The target was dihydrofolate reductase from Xiamenvirus.

Target sequence: MRLILGVSADGFLAREKNDRMDWLGPTDKAVFRILTGVGGVCGVGARSAACMPPNLHGRDMVILSRNGRRLEDFAYSHPDGWLLGGPTLAMAALEQDLLSEVHICRSSRKAFPEPMVAGAIGDCVTRYLKANQRCPGVRTWWHLGLETPIGDLKVERWKKWKSYEQQGSRE

Starting binder sequence: MSREERKREIVQRIISFIRLISHLSQEGPLNRDDLLEGLSEFVEAITDEDVDVEVHDDEERDRVIVEVEDRVFIIRSNGVEEL

Computed backbone of the complex, before any changes:
């Protein structure tokens, strides 16, 4: 399962409960469209789904919840699928080791017009990836495989390595 | 920002986006409809009247053609080529 998310210029994740997503630029949306077209199935939390089109560019959208389709069952059923968030599901997927790739679109736009918004979620995903790049005694780690600047937007592609899977066989 | 400087930035953004597509296509086949629509949406959003850019659907040859000033890019699900 692969994660895709946007990070605002002010350091917030795209999938905030009160975020109307009006800070997403057309460049971010185009990158999102091309990336998530591979695999064709997207998992999303119920709160994030309420802010999204029901037919996400012809992709199958699966609503994830504790009482419905579970995150781990989605990851197992769709190894090439995409997790769109929200932030709680993104962190759960990282902590449960359910992700093979993380794609981060670093936007040039601010998520919030004001400096502080209650309930805002900082970029905990990037913090997790950086903290897990080369940890002694860890069987899995993250590395920044590719970084592509597109004007003020930056697309980062993070890949996971597992020591027991004979690293590098998937280059 | 000068008119020429803005034009160069727009052209460079288009080239960088095509470069991203090229890298992604090497990891596995991309969806053709997403390539066409994503490129068209991207170009429409960032271009202006000073930049000569067009996105063409060459359905007969199963490719997308992007013309940026005097440069031509052929974009397929599995690769990108500059003529």

All structures and binding effects described here were predicted by computation, and none was measured.

## Design 1

Gly28Glu, in a loop of the binder, outperformed the starting design in silico. Glycine had made no steady contact, whereas glutamate formed a salt bridge with the target's Arg2 and rested against its Val38. The longer side chain probably helped by bringing a negative charge within reach of the arginine. This design became the current lead.

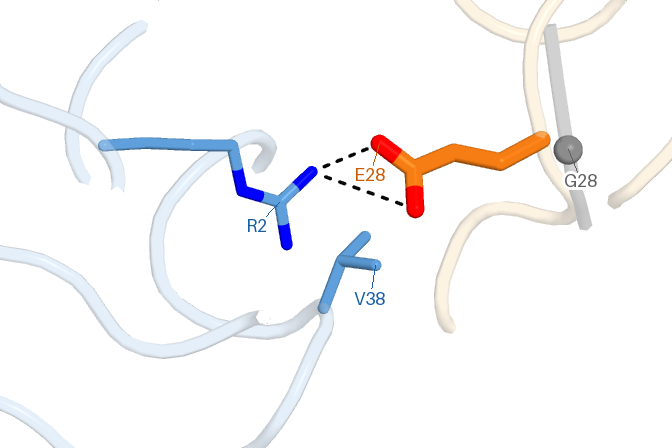
Gly28Glu beside target Arg2 and Val38, with the old residue in gray, the new one in orange and target residues in blue. Here and below, any dashes link polar atoms that lie close in one sampled model; the text counts only contacts that most of the models share.

## Design 2

With Leu20Ile/Glu27Gln in the binder's first helix, predicted affinity fell sharply, and no reliable binding arrangement emerged. In the current lead, Leu20 lay against the target's Thr148, Ile150 and Val155, and Glu27 paired with target Lys159. Isoleucine branches closer to the backbone and may have fitted poorly, while glutamine cannot form a salt bridge. Either could have been responsible, and neither was kept.

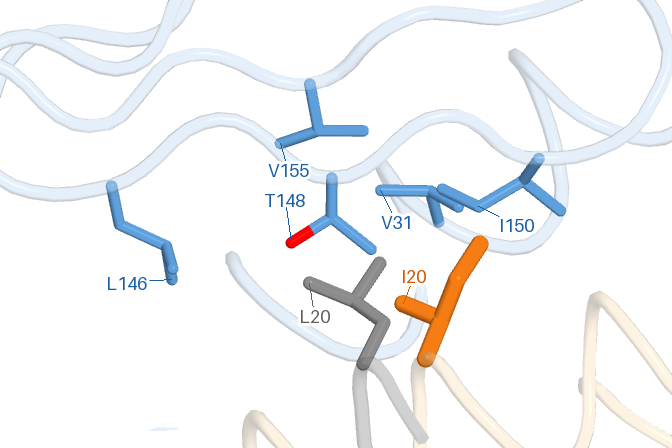
Leu20Ile with target Val31, Leu146, Thr148, Ile150 and Val155.

## Design 3

Glu27Ile/Glu37Ile/Phe42Ser underperformed the current lead by a wide margin in silico, leaving the binder's placement uncertain. The mutations removed the charge that binder Glu27 offered to target Lys159 and, in the second helix, both the charge facing target Arg33 and the aromatic ring lying on target Thr27. With so much changed on both helices, the loss could not be assigned to one position. The design was discarded.

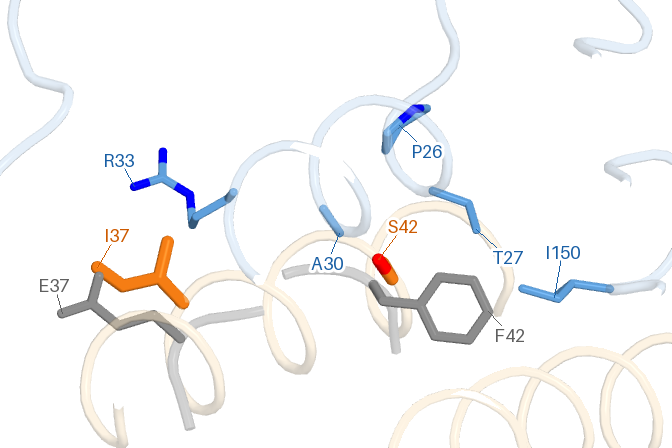
Phe42Ser and Glu37Ile with target Pro26, Thr27, Ala30, Arg33 and Ile150.

## Design 4

Ser16Trp/Leu20Asn/Asp34Gln caused a large fall in predicted affinity and was rejected. The binder shifted on the target. Its Ser16 had sat against target Ile150, but the bulky tryptophan only grazed Pro149. Asn20 kept just Ile150 from the leucine's target partners, and Gln34 exchanged a salt bridge with target Arg59 for a hydrogen bond to the backbone of target Ile34. Placing a polar amide on a largely nonpolar patch was one plausible cost among several.

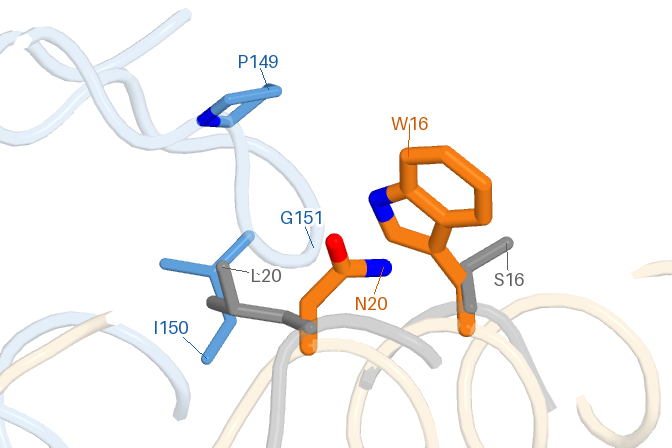
Leu20Asn and Ser16Trp near target Pro149, Ile150 and Gly151, with the earlier binder superimposed on the new pose.

## Design 5

Arg13Thr, in the binder's first helix, underperformed the current lead in silico and was set aside. Threonine retained the arginine's contact with target Gly151 and added one with Ile150. Elsewhere, binder Phe42 gained contact with target Ala30, while binder Leu30 lost contact with target Ile34. These small exchanges did not clearly explain the decline.

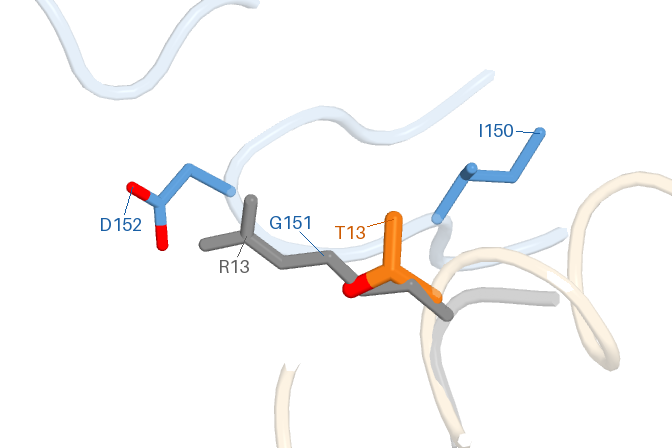
Arg13Thr with target Ile150, Gly151 and Asp152.

## Design 6

Predicted affinity rose with Arg13Thr/Phe17Leu/His23Gln, all in the first helix, and this design became the current lead. Thr13 again touched the target's Ile150 and Gly151. Leu17 kept target Ile150 but gave up the phenylalanine's contacts with Ala30 and Ile34, while Gln23 stayed against target Leu146 and added a hydrogen bond to Thr148. Binder Leu20 also reached target Val31, and binder Asp34 formed a salt bridge with target Arg33.

Because Arg13Thr alone had been unfavorable, the gain presumably depended on one or both of its companions. The smaller leucine may have let the helix settle differently, or the glutamine may have suited its polar neighbor better.

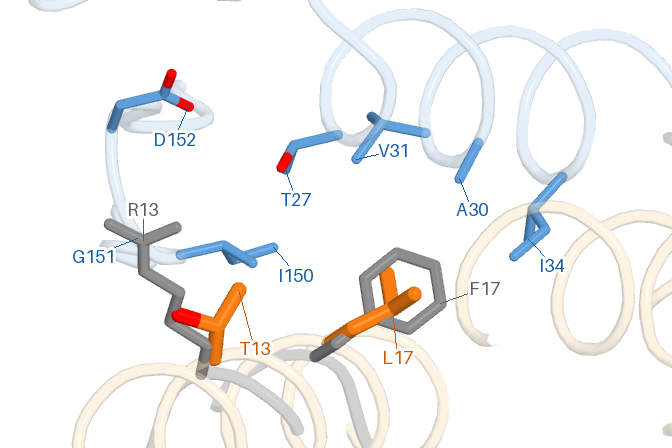
Phe17Leu and Arg13Thr with target Ala30, Val31, Ile34, Ile150 and Gly151.

## Design 7

The binder loop mutations Leu30Ala/Asn31Gln lowered predicted affinity steeply and were not kept. Leu30 had only brushed the target's Ile34 and Val38, and alanine made no lasting contact. Gln31 leaned on target Val38, whereas the asparagine had skimmed Gly37. The whole binder moved, and its Thr13 and Leu17 both lost target Ile150. This suggested that loop residues with little direct contact could still help position the helices.

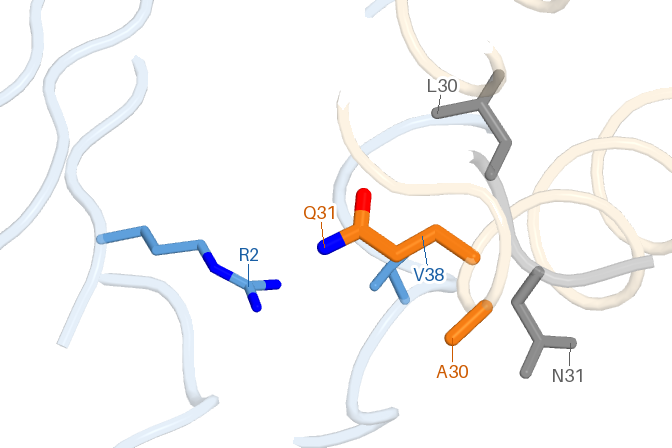
Asn31Gln and Leu30Ala near target Arg2 and Val38, with the earlier binder overlaid on the new pose.

## Design 8

Glu37Gln/Glu41Asp, in the binder's second helix, left predicted affinity about the same, so the current lead stood. Gln37 lay against target Arg33 as the glutamate had, and the shorter Asp41 still formed a salt bridge with that arginine. Position 37 apparently needed no charge, perhaps because acidic partners remained at binder positions 34 and 41.

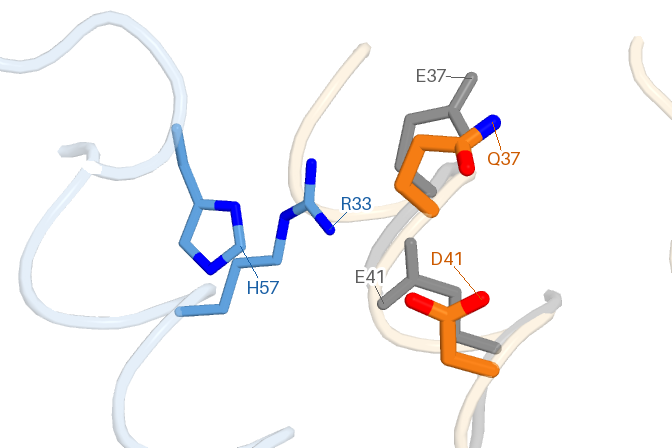
Glu37Gln and Glu41Asp with target Arg33 and His57.

## Design 9

Leu17Lys/Leu30Ser/Glu37Gly fell far short of the current lead in silico and was dropped. No dependable complex was modelled. Lysine put a charge where binder Leu17 had met the nonpolar target Ile150, serine removed a hydrophobic side chain from the loop, and glycine removed the one resting on target Arg33. Glycine also tends to destabilize helices, so any of these mutations could have contributed.

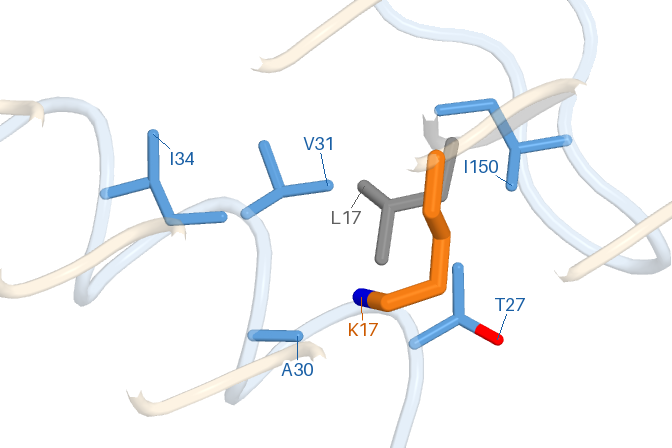
Leu17Lys superimposed on the earlier design's pose, with target Thr27, Ala30, Val31, Ile34 and Ile150.

## Design 10

Leu20Met performed on a par with the current lead in silico and was not adopted. Flexible and nonpolar, methionine covered the same target residues as leucine: Val31, Thr148, Ile150 and Val155. The hydrogen bond from binder Gln23 to target Thr148 disappeared without an evident penalty, which argued against treating that bond as essential.

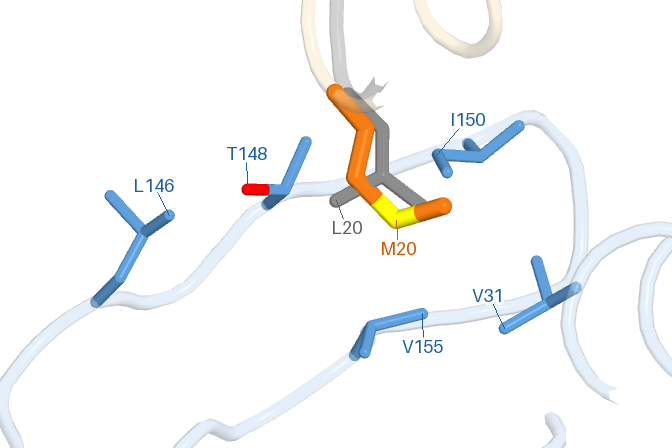
Leu20Met with target Val31, Leu146, Thr148, Ile150 and Val155.

## Design 11

Predicted affinity fell with Ala45Ile, in the binder's second helix, and alanine was retained. Both side chains touched target Pro26, so the added bulk found no new partner. The contacts did not reveal the cause, although a larger, β-branched residue may have fitted this spot or the helix less well.

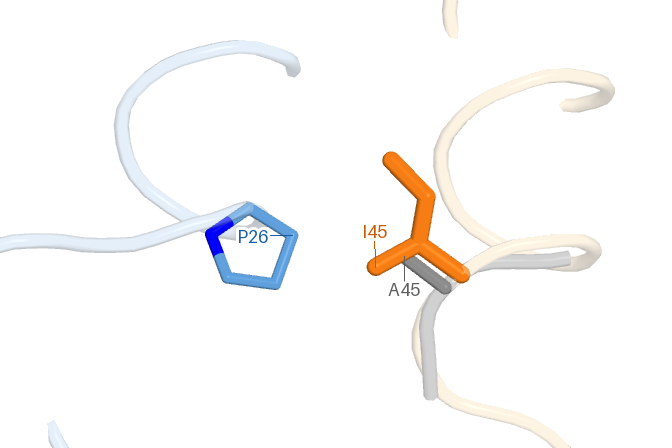
Ala45Ile beside target Pro26.

## Design 12

Leu17Glu/Glu37Gln greatly underperformed the current lead in silico and was rejected. Glu17 still touched target Ile150, and Gln37 stayed against target Arg33, adding a hydrogen bond. However, binder Asp34 lost its salt bridge with Arg33, and binder Phe42 lost target Pro26. Since Glu37Gln had been tolerated in design 8, Leu17Glu was the likelier cause. A carboxylate against a hydrophobic surface gives up water without gaining a polar partner.

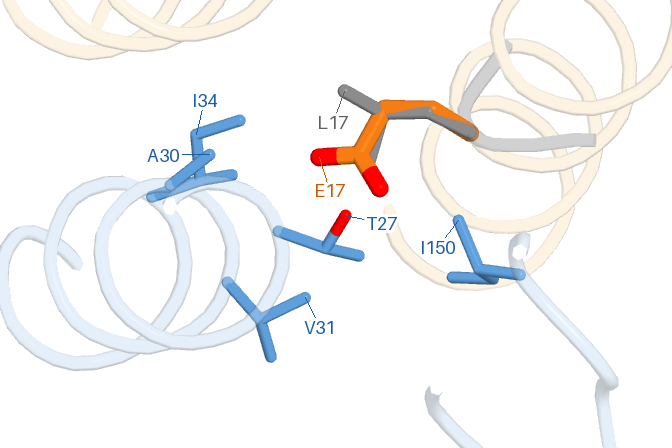
Leu17Glu with target Thr27, Ala30, Val31, Ile34 and Ile150.

## Design 13

Leu24Tyr/Ser40Ala outperformed the current lead in silico and replaced it. In the binder's first helix, Tyr24 preserved the leucine's contacts with target Leu35 and Arg157 and extended to His103, which it both touched and hydrogen-bonded. Position 40, in the second helix, had no steady target contact before or after. The tyrosine offered the more direct explanation, though alanine could have helped by stabilizing its helix.

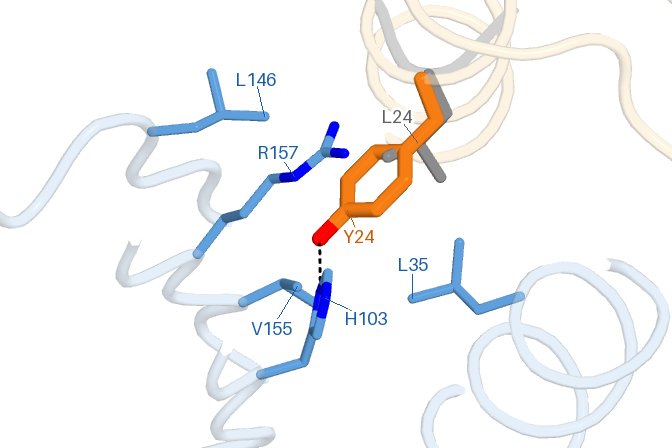
Leu24Tyr with target Leu35, His103, Leu146, Val155 and Arg157.

## Design 14

Tyr24Phe reduced predicted affinity, so tyrosine stayed. The phenylalanine ring still met target Leu35 and His103 and picked up Val38 and Trp82, but it lost the hydrogen bond to His103 and the contact with Arg157. Binder Glu27 also lost its salt bridge with target Lys159. This mutation isolated the tyrosine hydroxyl, which appeared to matter both as a bonding group and in orienting the ring.

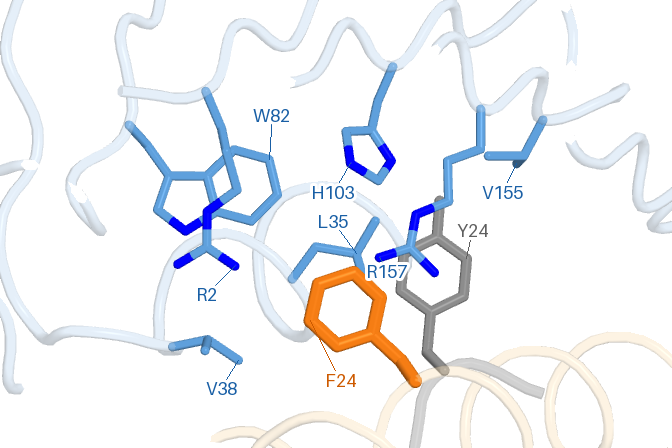
Tyr24Phe with target Leu35, Val38, Trp82, His103 and Arg157.

## Design 15

With Thr13Ile, predicted affinity was essentially unchanged, and the current lead was kept. Isoleucine touched target Gly151 but no longer Ile150, and binder Glu27 came near the like-charged target Glu101. Neither the threonine hydroxyl nor extra hydrophobic bulk seemed to offer a net advantage here.

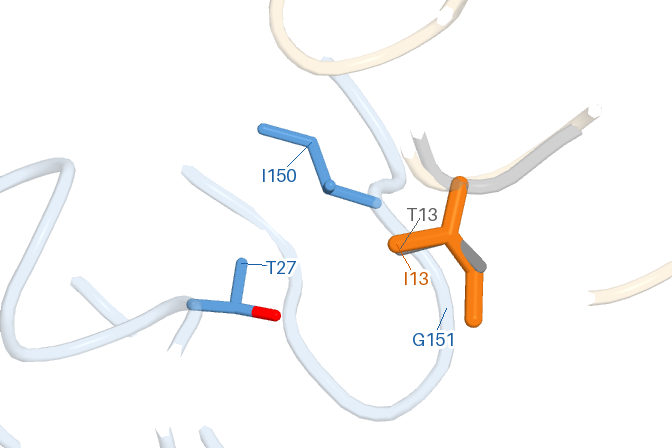
Thr13Ile with target Thr27, Ile150 and Gly151.

## Design 16

Glu37Asn roughly matched the current lead in silico and was not carried forward. The shorter, neutral side chain still rested against target Arg33. As in design 8, an amide served about as well as an acid at this binder position.

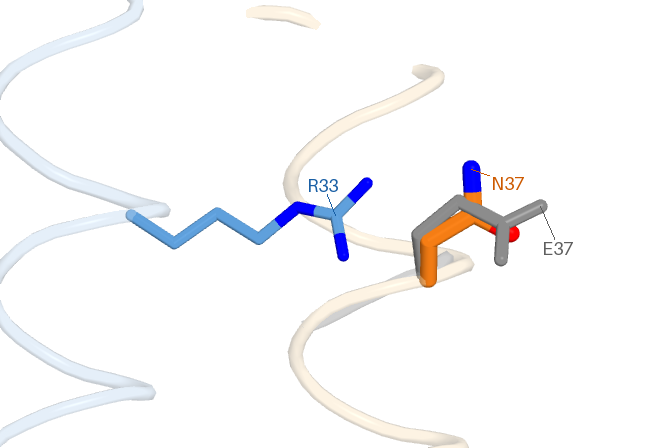
Glu37Asn beside target Arg33.

## Design 17

Tyr24Arg/Phe42Tyr/Ile46Val brought a large drop in predicted affinity and was discarded. Arg24 kept target Leu35 and formed a salt bridge with Glu101, but it lost His103 and sat near the positive Arg2 and Arg157. In the binder's second helix, Tyr42 retained target Pro26 but lost Thr27 and Ala30, and the shorter Val46 no longer held contact with Pro26. Binder Leu20 also lost target Thr148 and Val155. Charge repulsion and poorer packing were both plausible causes, and could not be separated.

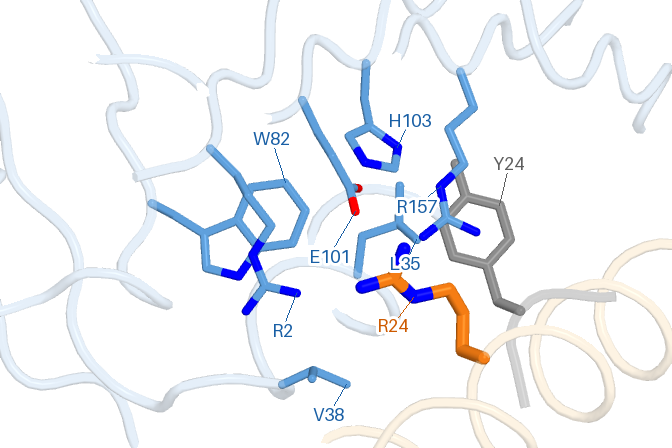
Tyr24Arg with target Arg2, Leu35, Glu101, His103 and Arg157.

## What the target wants from a binder

Design 13 was the best overall. It carried Arg13Thr/Phe17Leu/His23Gln/Leu24Tyr/Gly28Glu/Ser40Ala, far outperformed the starting design in silico and had a confidently modelled interface.

Final binder sequence: MSREERKREIVQTIISLIRLISQYSQEEPLNRDDLLEGLAEFVEAITDEDVDVEVHDDEERDRVIVEVEDRVFIIRSNGVEEL

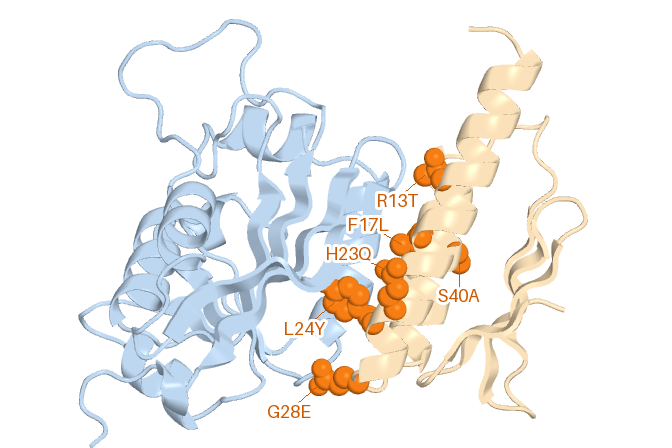
The final complex, with the target in pale blue, the binder in pale orange and side chains that differ from the start as orange spheres.

The predictions favored a nonpolar face on the binder's first helix: leucine at 17 against target Ile150, leucine or methionine at 20 among target Val31, Thr148, Ile150 and Val155, and Ile21 against target Ile34. At binder position 24 they favored tyrosine, whose hydroxyl could bond to target His103. On the second helix, Phe42, a small Ala45 and Ile46 covered the area around target Pro26.

Around this core, the predictions favored acidic binder residues facing the target's basic ones. Glu28 paired with Arg2, Glu27 with Arg157 and Lys159, Asp34 with Arg33 and Arg59, and either acid at 41 with Arg33. Of these, only Glu28 was shown to help on its own. Binder position 37 tolerated amides, and position 13 accepted threonine or isoleucine.

The predictions argued against removing the hydroxyl at binder position 24 or placing bulky isoleucine at 45. Less certainly, because the mutations came in groups, they disfavored a charge at 17, asparagine or isoleucine at 20, arginine at 24, loss of the acid at 27, and replacement of Phe42 or the loop's Leu30.